# Substitutions in a nanobody designed against a DUF4189 protein

The target was a DUF4189 domain-containing protein from Stenotrophomonas.

Target sequence: MGCAPIPGASSGGAAQQSPPPPPQPTGEWIKTWGGIAVSASTSDAGVSTGHRSKKEAERKAVSECAASGASDCKVSMTYFNQCVSWVIPSGRTGNGLSGIGTGPTPGDAERAAQGVCKNDKPGACAPVYANCTEPLFRKY

Starting nanobody, numbered sequentially along the chain: QVQLVETGGGLVQPGGSLRLSCTASGFGSLPYFATWYRQAPGKQRELVAVITRNGDEKNYTDSVRGRFTISRDNTKNMVYLQMNSLKPEDTAVYYCNVLIRGSWGQGTQVTVSS

Predicted starting complex, target first:
């Protein structure tokens, strides 16, 4: 079920002037997507970046994750026009929970990722991946 | 069983070079990321370098950029770290990792001292 605009609904005054039309745009900003996929059974991963659709980013990340034989690759994160950070437990055992976070800057993304990560020793989790995607301007 | 064995460490004078190797066994093919980390006494383990499966992206911590080069040979399941212009601040145990949530090996000691 979708929403449709309600045509013709307005309240008007007889003396009102319409504003001038807005300037015509000379181009558009396009989202660029990244993705992260992981295999829970093998701990392998895949990443993607710079894609113009969410589905392309997802497919590429899953494909990269599965390239070494994993059969259970799933998307863990998609993001657009922002940064991602991925951190993992930094101790000798590797026990704990990895964290993936996003934010408008690399620092924001890492803080978010560290907040999700549960380290297997005192201190910060170790970074493994970081990336940012930028909007792309396309002229008409 | 997955095993990671780091080799190539040693004692070297400042300005010298070392090449670290990582043998990853128990894999049919190496995973997407291959990484080098290091841990100096009393410090947190830090990322040094990461490389993607095809080598099309490489990244380094700022303190080693321009001096260290990560590479991998997927046919031999090997990961390498070429370390040039070594400084005393590079003294650490170096670890490779090819799993996002994997175990760590014993590492290889690098000591840079005059």
């Amino acid at each position: 079920m979708g929403c449709a605009p309600i045509p013709g609904a307005s309240s008007g005054g007889a003396a009102q002037q319409s504003p001038p039309p807005p300037p015509q745009p000379t181009g558009e900003w396009i989202k660029t997507w990244g993705g992260i996929a992981v295999s829970a059974s093998t701990s392998d991963a895949g990443v993607s970046t710079g894609h113009r659709s969410k589905k392309e980013a997802e497919r590429k990340a899953v494909s990269e994750c599965a390239a070494s034989g994993a059969s259970d690759c799933k998307v863990s994160m998609t993001y657009f026009n922002q940064c991602v950070s991925w951190v993992i437990p930094s101790g000798r055992t590797g026990n704990g929970l990895s964290g993936i976070g996003t934010g408008p800057t690399p620092g924001d993304a890492e803080r978010a990722a560290q907040g999700v990560c549960k380290n297997d020793k005192p201190g910060a989790c170790a970074p493994v991946y970081a990336n940012c995607t930028e909007p792309l301007f396309r002229k008409y | 069983q997955v095993q990671l064995v780091e080799t190539g460490g040693g004692l070297v004078q400042p300005g010298g070079s070392l090449r670290l190797s990582c043998t990853a066994s128990g894999f049919g093919s190496l995973p997407y990321f291959a990484t080098w980390y290091r841990q100096a006494p009393g410090k947190q383990r830090e990322l040094v370098a990461v490389i993607t499966r095809n080598g099309d992206e490489k990244n380094y911590t700022d303190s080693v950029r321009g001096r260290f080069t990560i590479s991998r040979d997927n046919t031999k399941n090997m990961v390498y770290l070429q370390m040039n212009s070594l400084k005393p601040e590079d003294t650490a145990v170096y670890y490779c990792n090819v799993l996002i949530r994997g175990s760590w090996g014993q590492g290889t000691q690098v000591t840079v001292s005059s």

All structures here were modeled, and every effect on binding is a prediction drawn from them, not a measurement.

## 1. F33H

F33H was predicted to be severely damaging. In the parent sequence, F33 of CDR1 rested against target V47, W86 and Y129, a hydrophobic patch on the target's strands. The histidine design could not be placed reliably on the target, perhaps because a smaller, more polar ring suited that patch poorly.

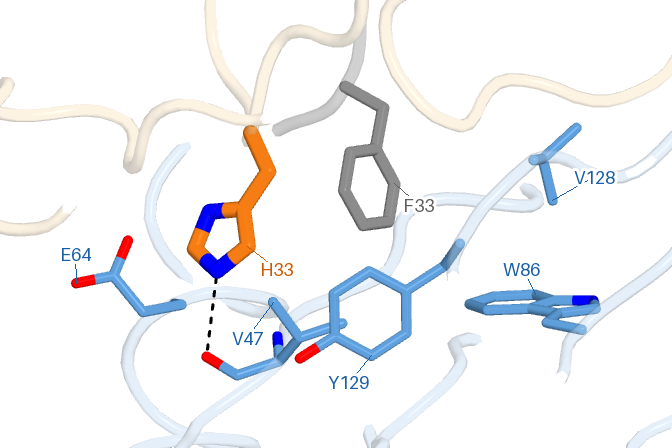
F33H near target V47, W86 and Y129, with the old side chain in gray, the new one in orange and target residues in blue. In every panel, a dashed line is a polar contact in that particular model; the discussion ignores those that don't recur across predictions.

## 2. Y32R

With Y32R, predicted affinity was lower. Y32 in CDR1 had lain against target A45, G46, V47 and E64, while its backbone hydrogen-bonded to target D44. Arginine might seem a natural partner for those acidic residues, but no dependable binding arrangement emerged to show such a pairing.

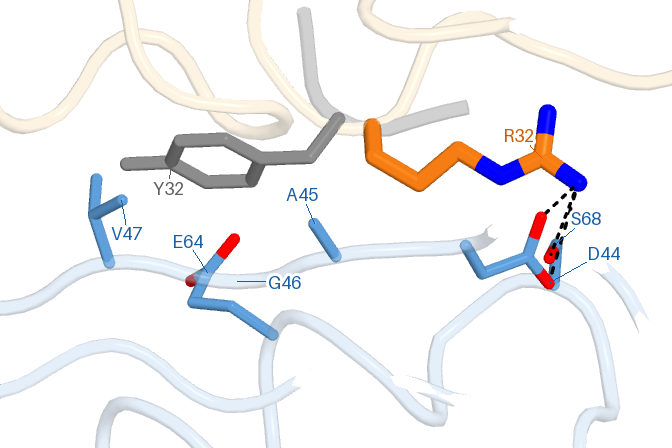
Y32R beside target D44, A45, G46, V47 and E64.

## 3. F33Y and I100G

Together, F33Y and I100G gave a much lower predicted affinity. I100 in CDR3 had contacted target A45, W86 and V128, sharing W86 with the binder's F33. The design added a hydroxyl to one hydrophobic side chain and removed the other entirely, and its position on the target was uncertain. Either substitution could have been responsible.

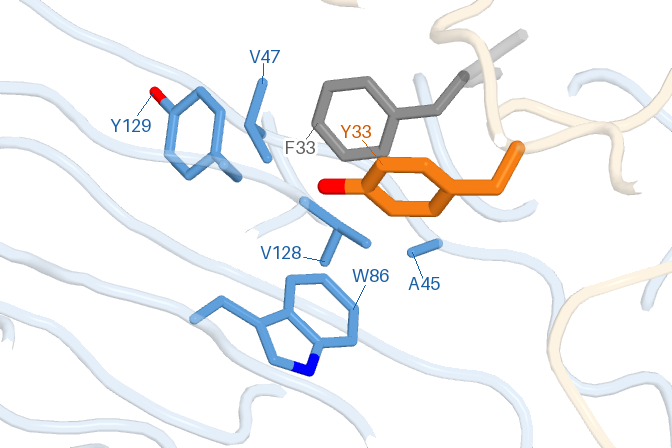
F33Y with target A45, V47, W86, V128 and Y129.

## 4. P31K

P31K was predicted to be damaging. P31 in CDR1 had leaned on target D44, and the lysine design yielded no trustworthy model of the complex. Proline restricts the backbone, so replacing it may have loosened the loop that carried binder residues 32 and 33.

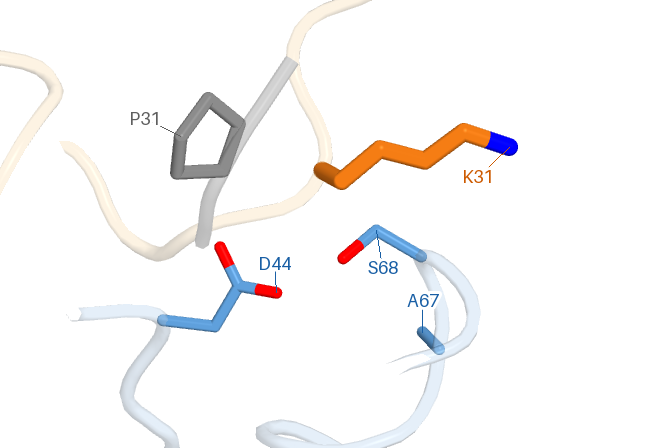
P31K near target D44, A67 and S68.

## 5. F33W

Predicted affinity was far lower with F33W. Tryptophan preserved aromatic character, yet the binder had no well-defined placement. The space that phenylalanine occupied against target V47, W86 and Y129 may have been too tight for a double ring.

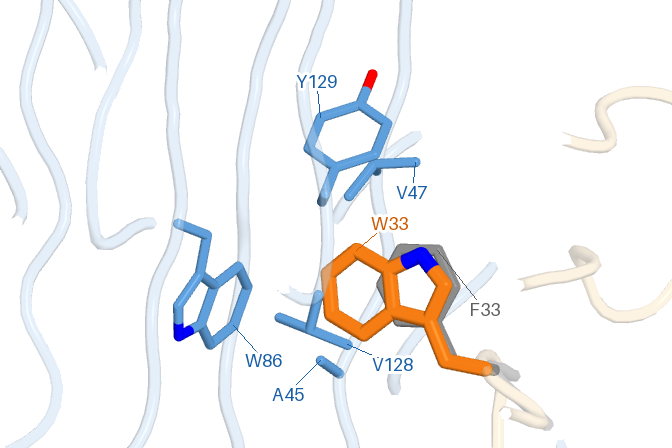
F33W with target V47, W86, V128 and Y129.

## 6. F33M

F33M was also predicted to be highly damaging, and it left the binding geometry unresolved. Methionine is hydrophobic but flexible, and lacks a flat face to present to target W86 and Y129. Hydrophobicity alone was apparently insufficient here.

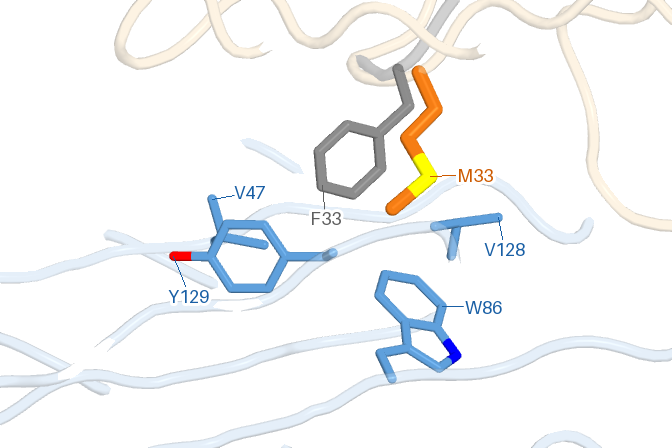
F33M alongside target V47, W86, V128 and Y129.

## 7. F33N

For F33N, predicted affinity was much lower, again without a reliable complex. A short, polar amide was probably a poor replacement for the ring that had covered target V47, W86 and Y129. The starting design remained the parent sequence.

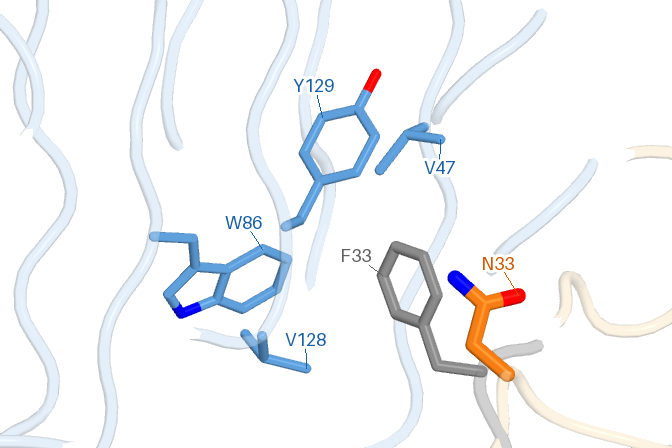
F33N, laid onto the earlier design's pose, with target V47, W86, V128 and Y129.

## 8. Y32S

Y32S was predicted to be advantageous and entered the parent sequence. Serine gave up tyrosine's packing against target A45, G46, V47 and E64 and instead hydrogen-bonded to the backbone of A45. A short side chain with a hydroxyl can reach the exposed backbone of a strand at close range, which may explain the gain.

The binder also shifted. Its T35 settled against target V128, and its L47 against target P127 and Y129, while contacts from binder P31 to target D44 and binder I100 to target A45 disappeared. The benefit may therefore have come partly from the new seating.

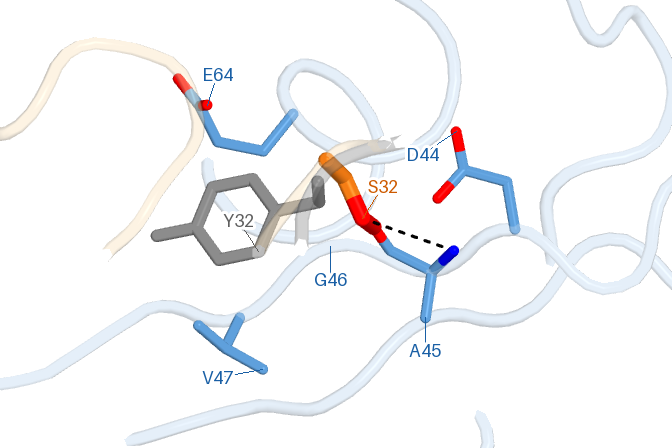
Y32S beside target D44, A45, G46, V47 and E64.

## 9. T35W and G102E

The pair T35W and G102E was predicted to be strongly damaging and was dropped. In CDR1, W35 kept threonine's packing on target V128 and the hydrogen bond to its backbone. In CDR3, G102 had only grazed target G91, R92 and G94, and E102 made similarly faint contact around I88 to S90.

The binder moved, gaining contact between its I100 and target W86 but losing the packing of its L99 on target W86 and V128 and its W104 on target I88. Added bulk may have displaced CDR3, although the two substitutions could not be separated.

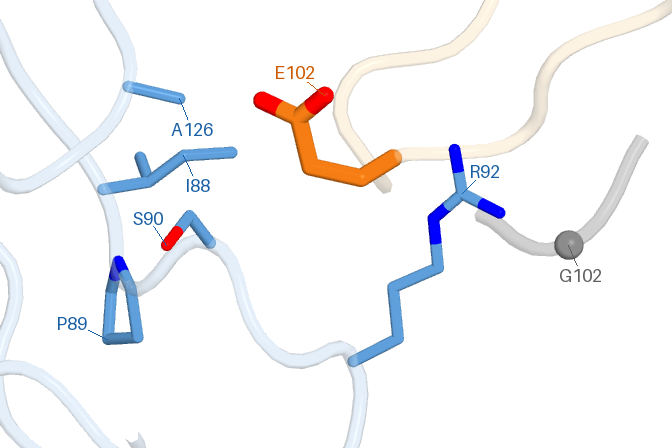
G102E near target I88, P89, S90, R92 and A126, with the old binder laid onto the new pose.

## 10. N97I

Predicted affinity was higher with N97I, which was carried forward. At the base of CDR3, asparagine had lightly brushed target I88 and V128, and isoleucine did little more, adding a faint contact with P127. A nonpolar side chain plausibly suited these nonpolar neighbors better.

Elsewhere, binder F33, Y37 and E57 gained packing on target V128, P127 and Y129, respectively, while binder L99 lost its contacts with target W86 and V128. The effect may thus have been largely indirect.

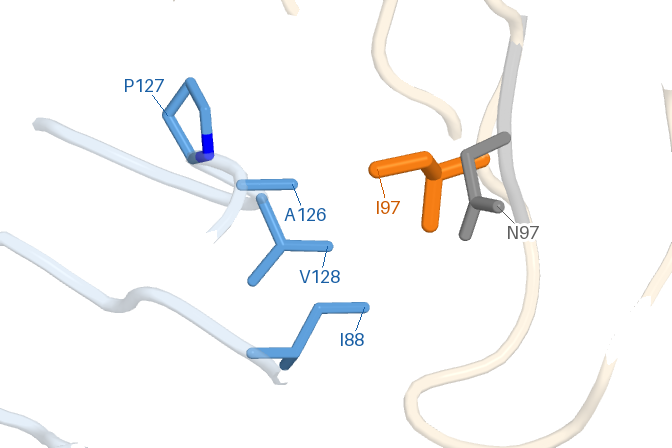
N97I with target I88, A126, P127 and V128.

## 11. F33Y

On its own, F33Y made predicted affinity far lower. In this parent sequence, F33 touched target A45, V47, W86, V128 and Y129, whereas the tyrosine design had no convincing placement. A single added hydroxyl was enough, suggesting that the site offered it neither room nor a hydrogen-bonding partner.

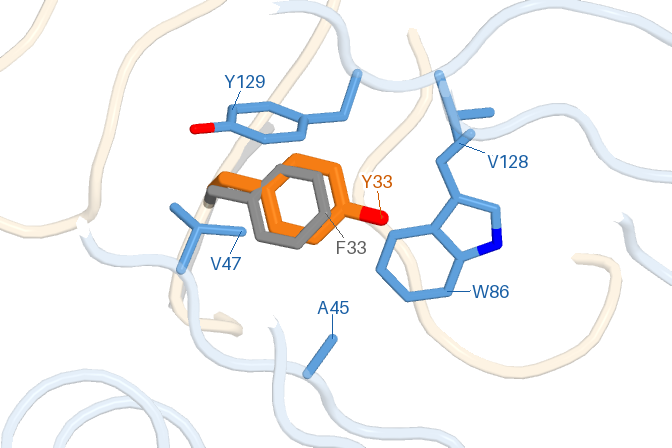
F33Y among target A45, V47, W86, V128 and Y129.

## 12. S32L

S32L was predicted to be very damaging. Leucine packed against target A45 and G46 but lost serine's hydrogen bond to the A45 backbone, along with the bond from the binder's own backbone to target D44. Neighboring F33 also lost contact with target A45. Nonpolar packing apparently could not replace these polar links.

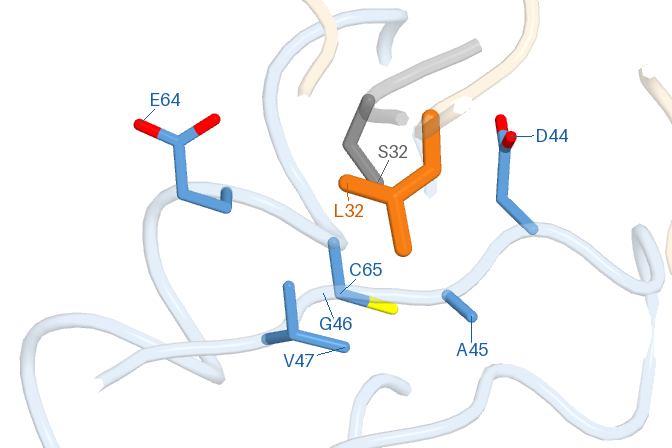
S32L beside target D44, A45, G46, V47 and E64.

## 13. V50I

V50I led to a lower predicted affinity. In CDR2, valine had packed on target Y129, and isoleucine extended this contact to A130. However, binder R53 lost its salt bridge and hydrogen bond with target E64 and gained packing on A67. The extra methyl group may have nudged CDR2, trading a useful charge pair for a little more packing.

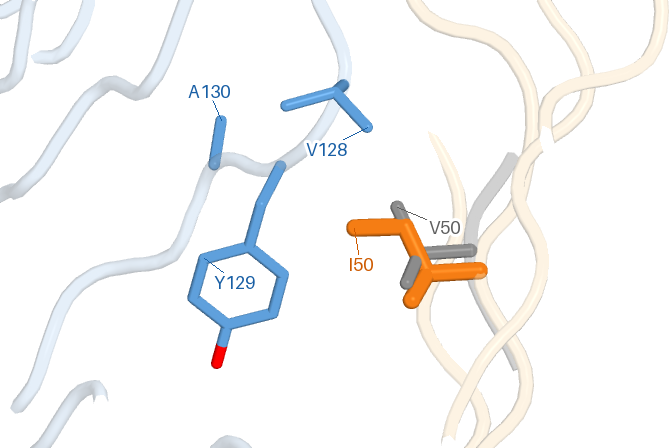
V50I against target V128, Y129 and A130.

## 14. P31E

With P31E, predicted affinity was again lower. Proline had made only marginal contact with target D44 and S68, while glutamate formed a hydrogen bond to S68 through its backbone. The binder shifted, and its F33 and Y37 lost packing on target V128 and A126, respectively. Since lysine had also been unfavorable, loss of proline's rigidity was a likelier cause than the sign of the charge.

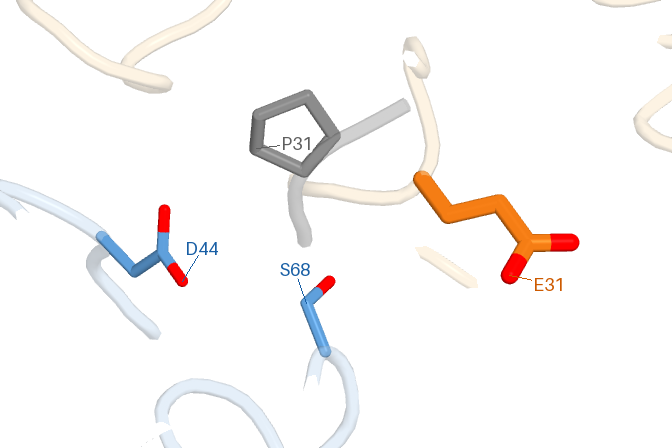
P31E near target D44 and S68.

## 15. S32G

S32G was predicted to be damaging. Glycine scarcely reached target A45, and the hydrogen bonds to target D44 and A45 were gone. Binder F33 also lost contact with target V128. Smallness alone therefore seemed not to explain serine's advantage, and its hydroxyl probably mattered.

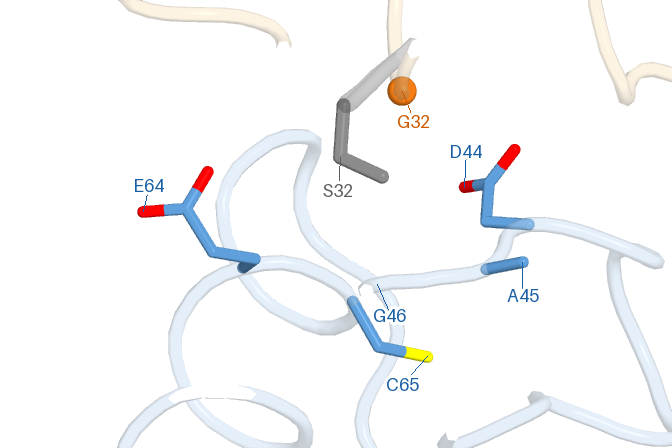
S32G with target D44, A45, G46 and E64.

## 16. L30Y and G102Q

Combining L30Y and G102Q gave a lower predicted affinity. In CDR1, Y30 made a backbone hydrogen bond to target S68, which leucine had only skimmed. In CDR3, Q102 packed on target I88, where glycine had no stable contact. Meanwhile, binder R45 lost contact with target S90, and binder E57 with target Y129. These exchanges did not clearly explain the result or single out either substitution.

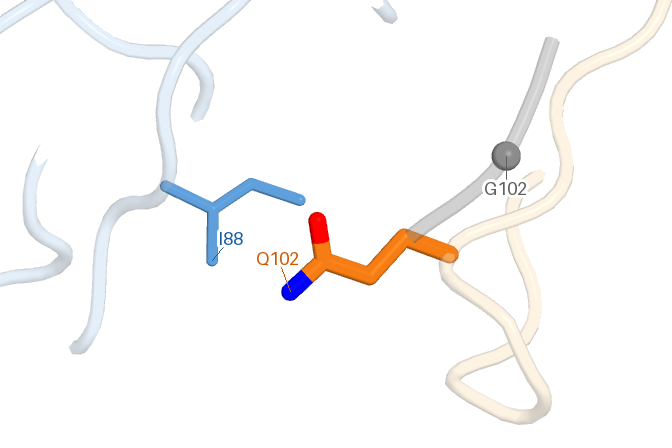
G102Q next to target I88, with the old binder laid onto the new pose.

## 17. N59Y and S103D

N59Y with S103D was predicted to be advantageous, and both were kept. In CDR2, N59 had hydrogen-bonded to target N131 and the backbone of A130, whereas tyrosine packed against both residues. In CDR3, S103 had touched target R92, but aspartate made no persistent contact, so no salt bridge could be credited.

Binder S32 exchanged its hydrogen bond to target A45 for bonds to E64 and the V47 backbone, while binder F33 lost contact with target A45 and V128. The broad tyrosine ring or the rearranged hydrogen bonds may have helped, but neither substitution was tested alone.

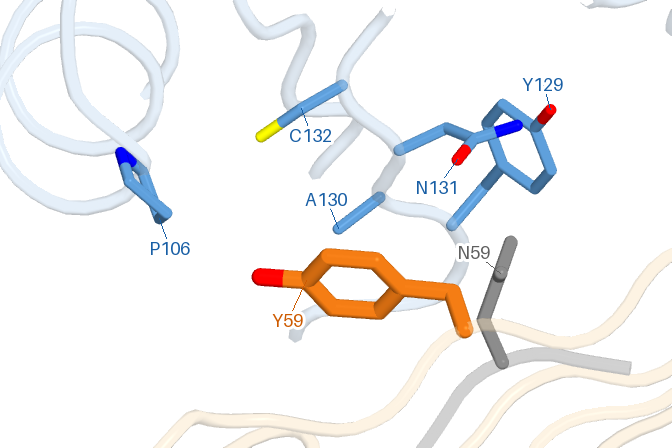
N59Y near target Y129, A130, N131 and C132.

## The resulting design

The best design carried Y32S, N59Y, N97I and S103D. Its predicted affinity was much higher than that of the starting nanobody, and its interface was modeled with confidence.

Final sequence: QVQLVETGGGLVQPGGSLRLSCTASGFGSLPSFATWYRQAPGKQRELVAVITRNGDEKYYTDSVRGRFTISRDNTKNMVYLQMNSLKPEDTAVYYCIVLIRGDWGQGTQVTVSS

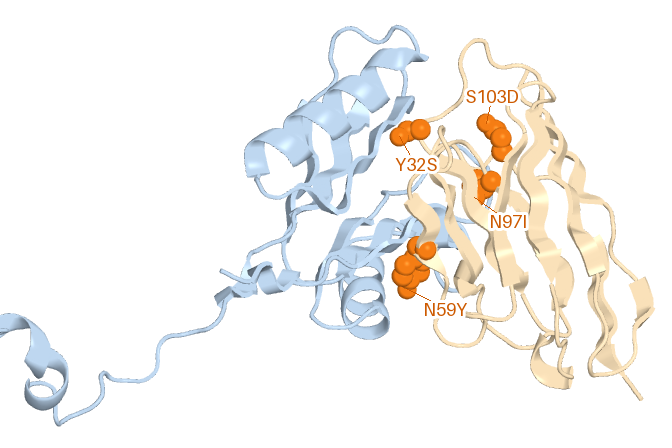
The whole final complex, with the target in pale blue, the binder in pale orange and side chains that differ from the start as orange spheres.

## What the predictions favored against this target

Above all, the predictions favored phenylalanine at binder position 33, against target V47, W86 and Y129. Every replacement was predicted to be severely damaging, even tyrosine. At position 32 they preferred serine, whose small polar side chain could bond to the target's strand backbone and E64. Proline at 31 outperformed both charged alternatives.

Around this core, isoleucine at 97 suited target V128, and valine at 50 was preferred to isoleucine against target Y129. Tyrosine at 59, lying over target A130 and N131, was supported only together with D103. The final model also relied on binder T35 and L47 along target P127 to A130, binder I100 against target W86, binder W104 against target R92, and a salt bridge from binder R53 to target E64, although none of these was varied alone.

The predictions argued against changing F33, losing the hydroxyl at 32 or placing a charge at 31. They also disfavored both designs that enlarged G102, though each carried a second substitution. New local contacts were a poor guide by themselves, since several designs that gained them lost others elsewhere and had lower predicted affinity.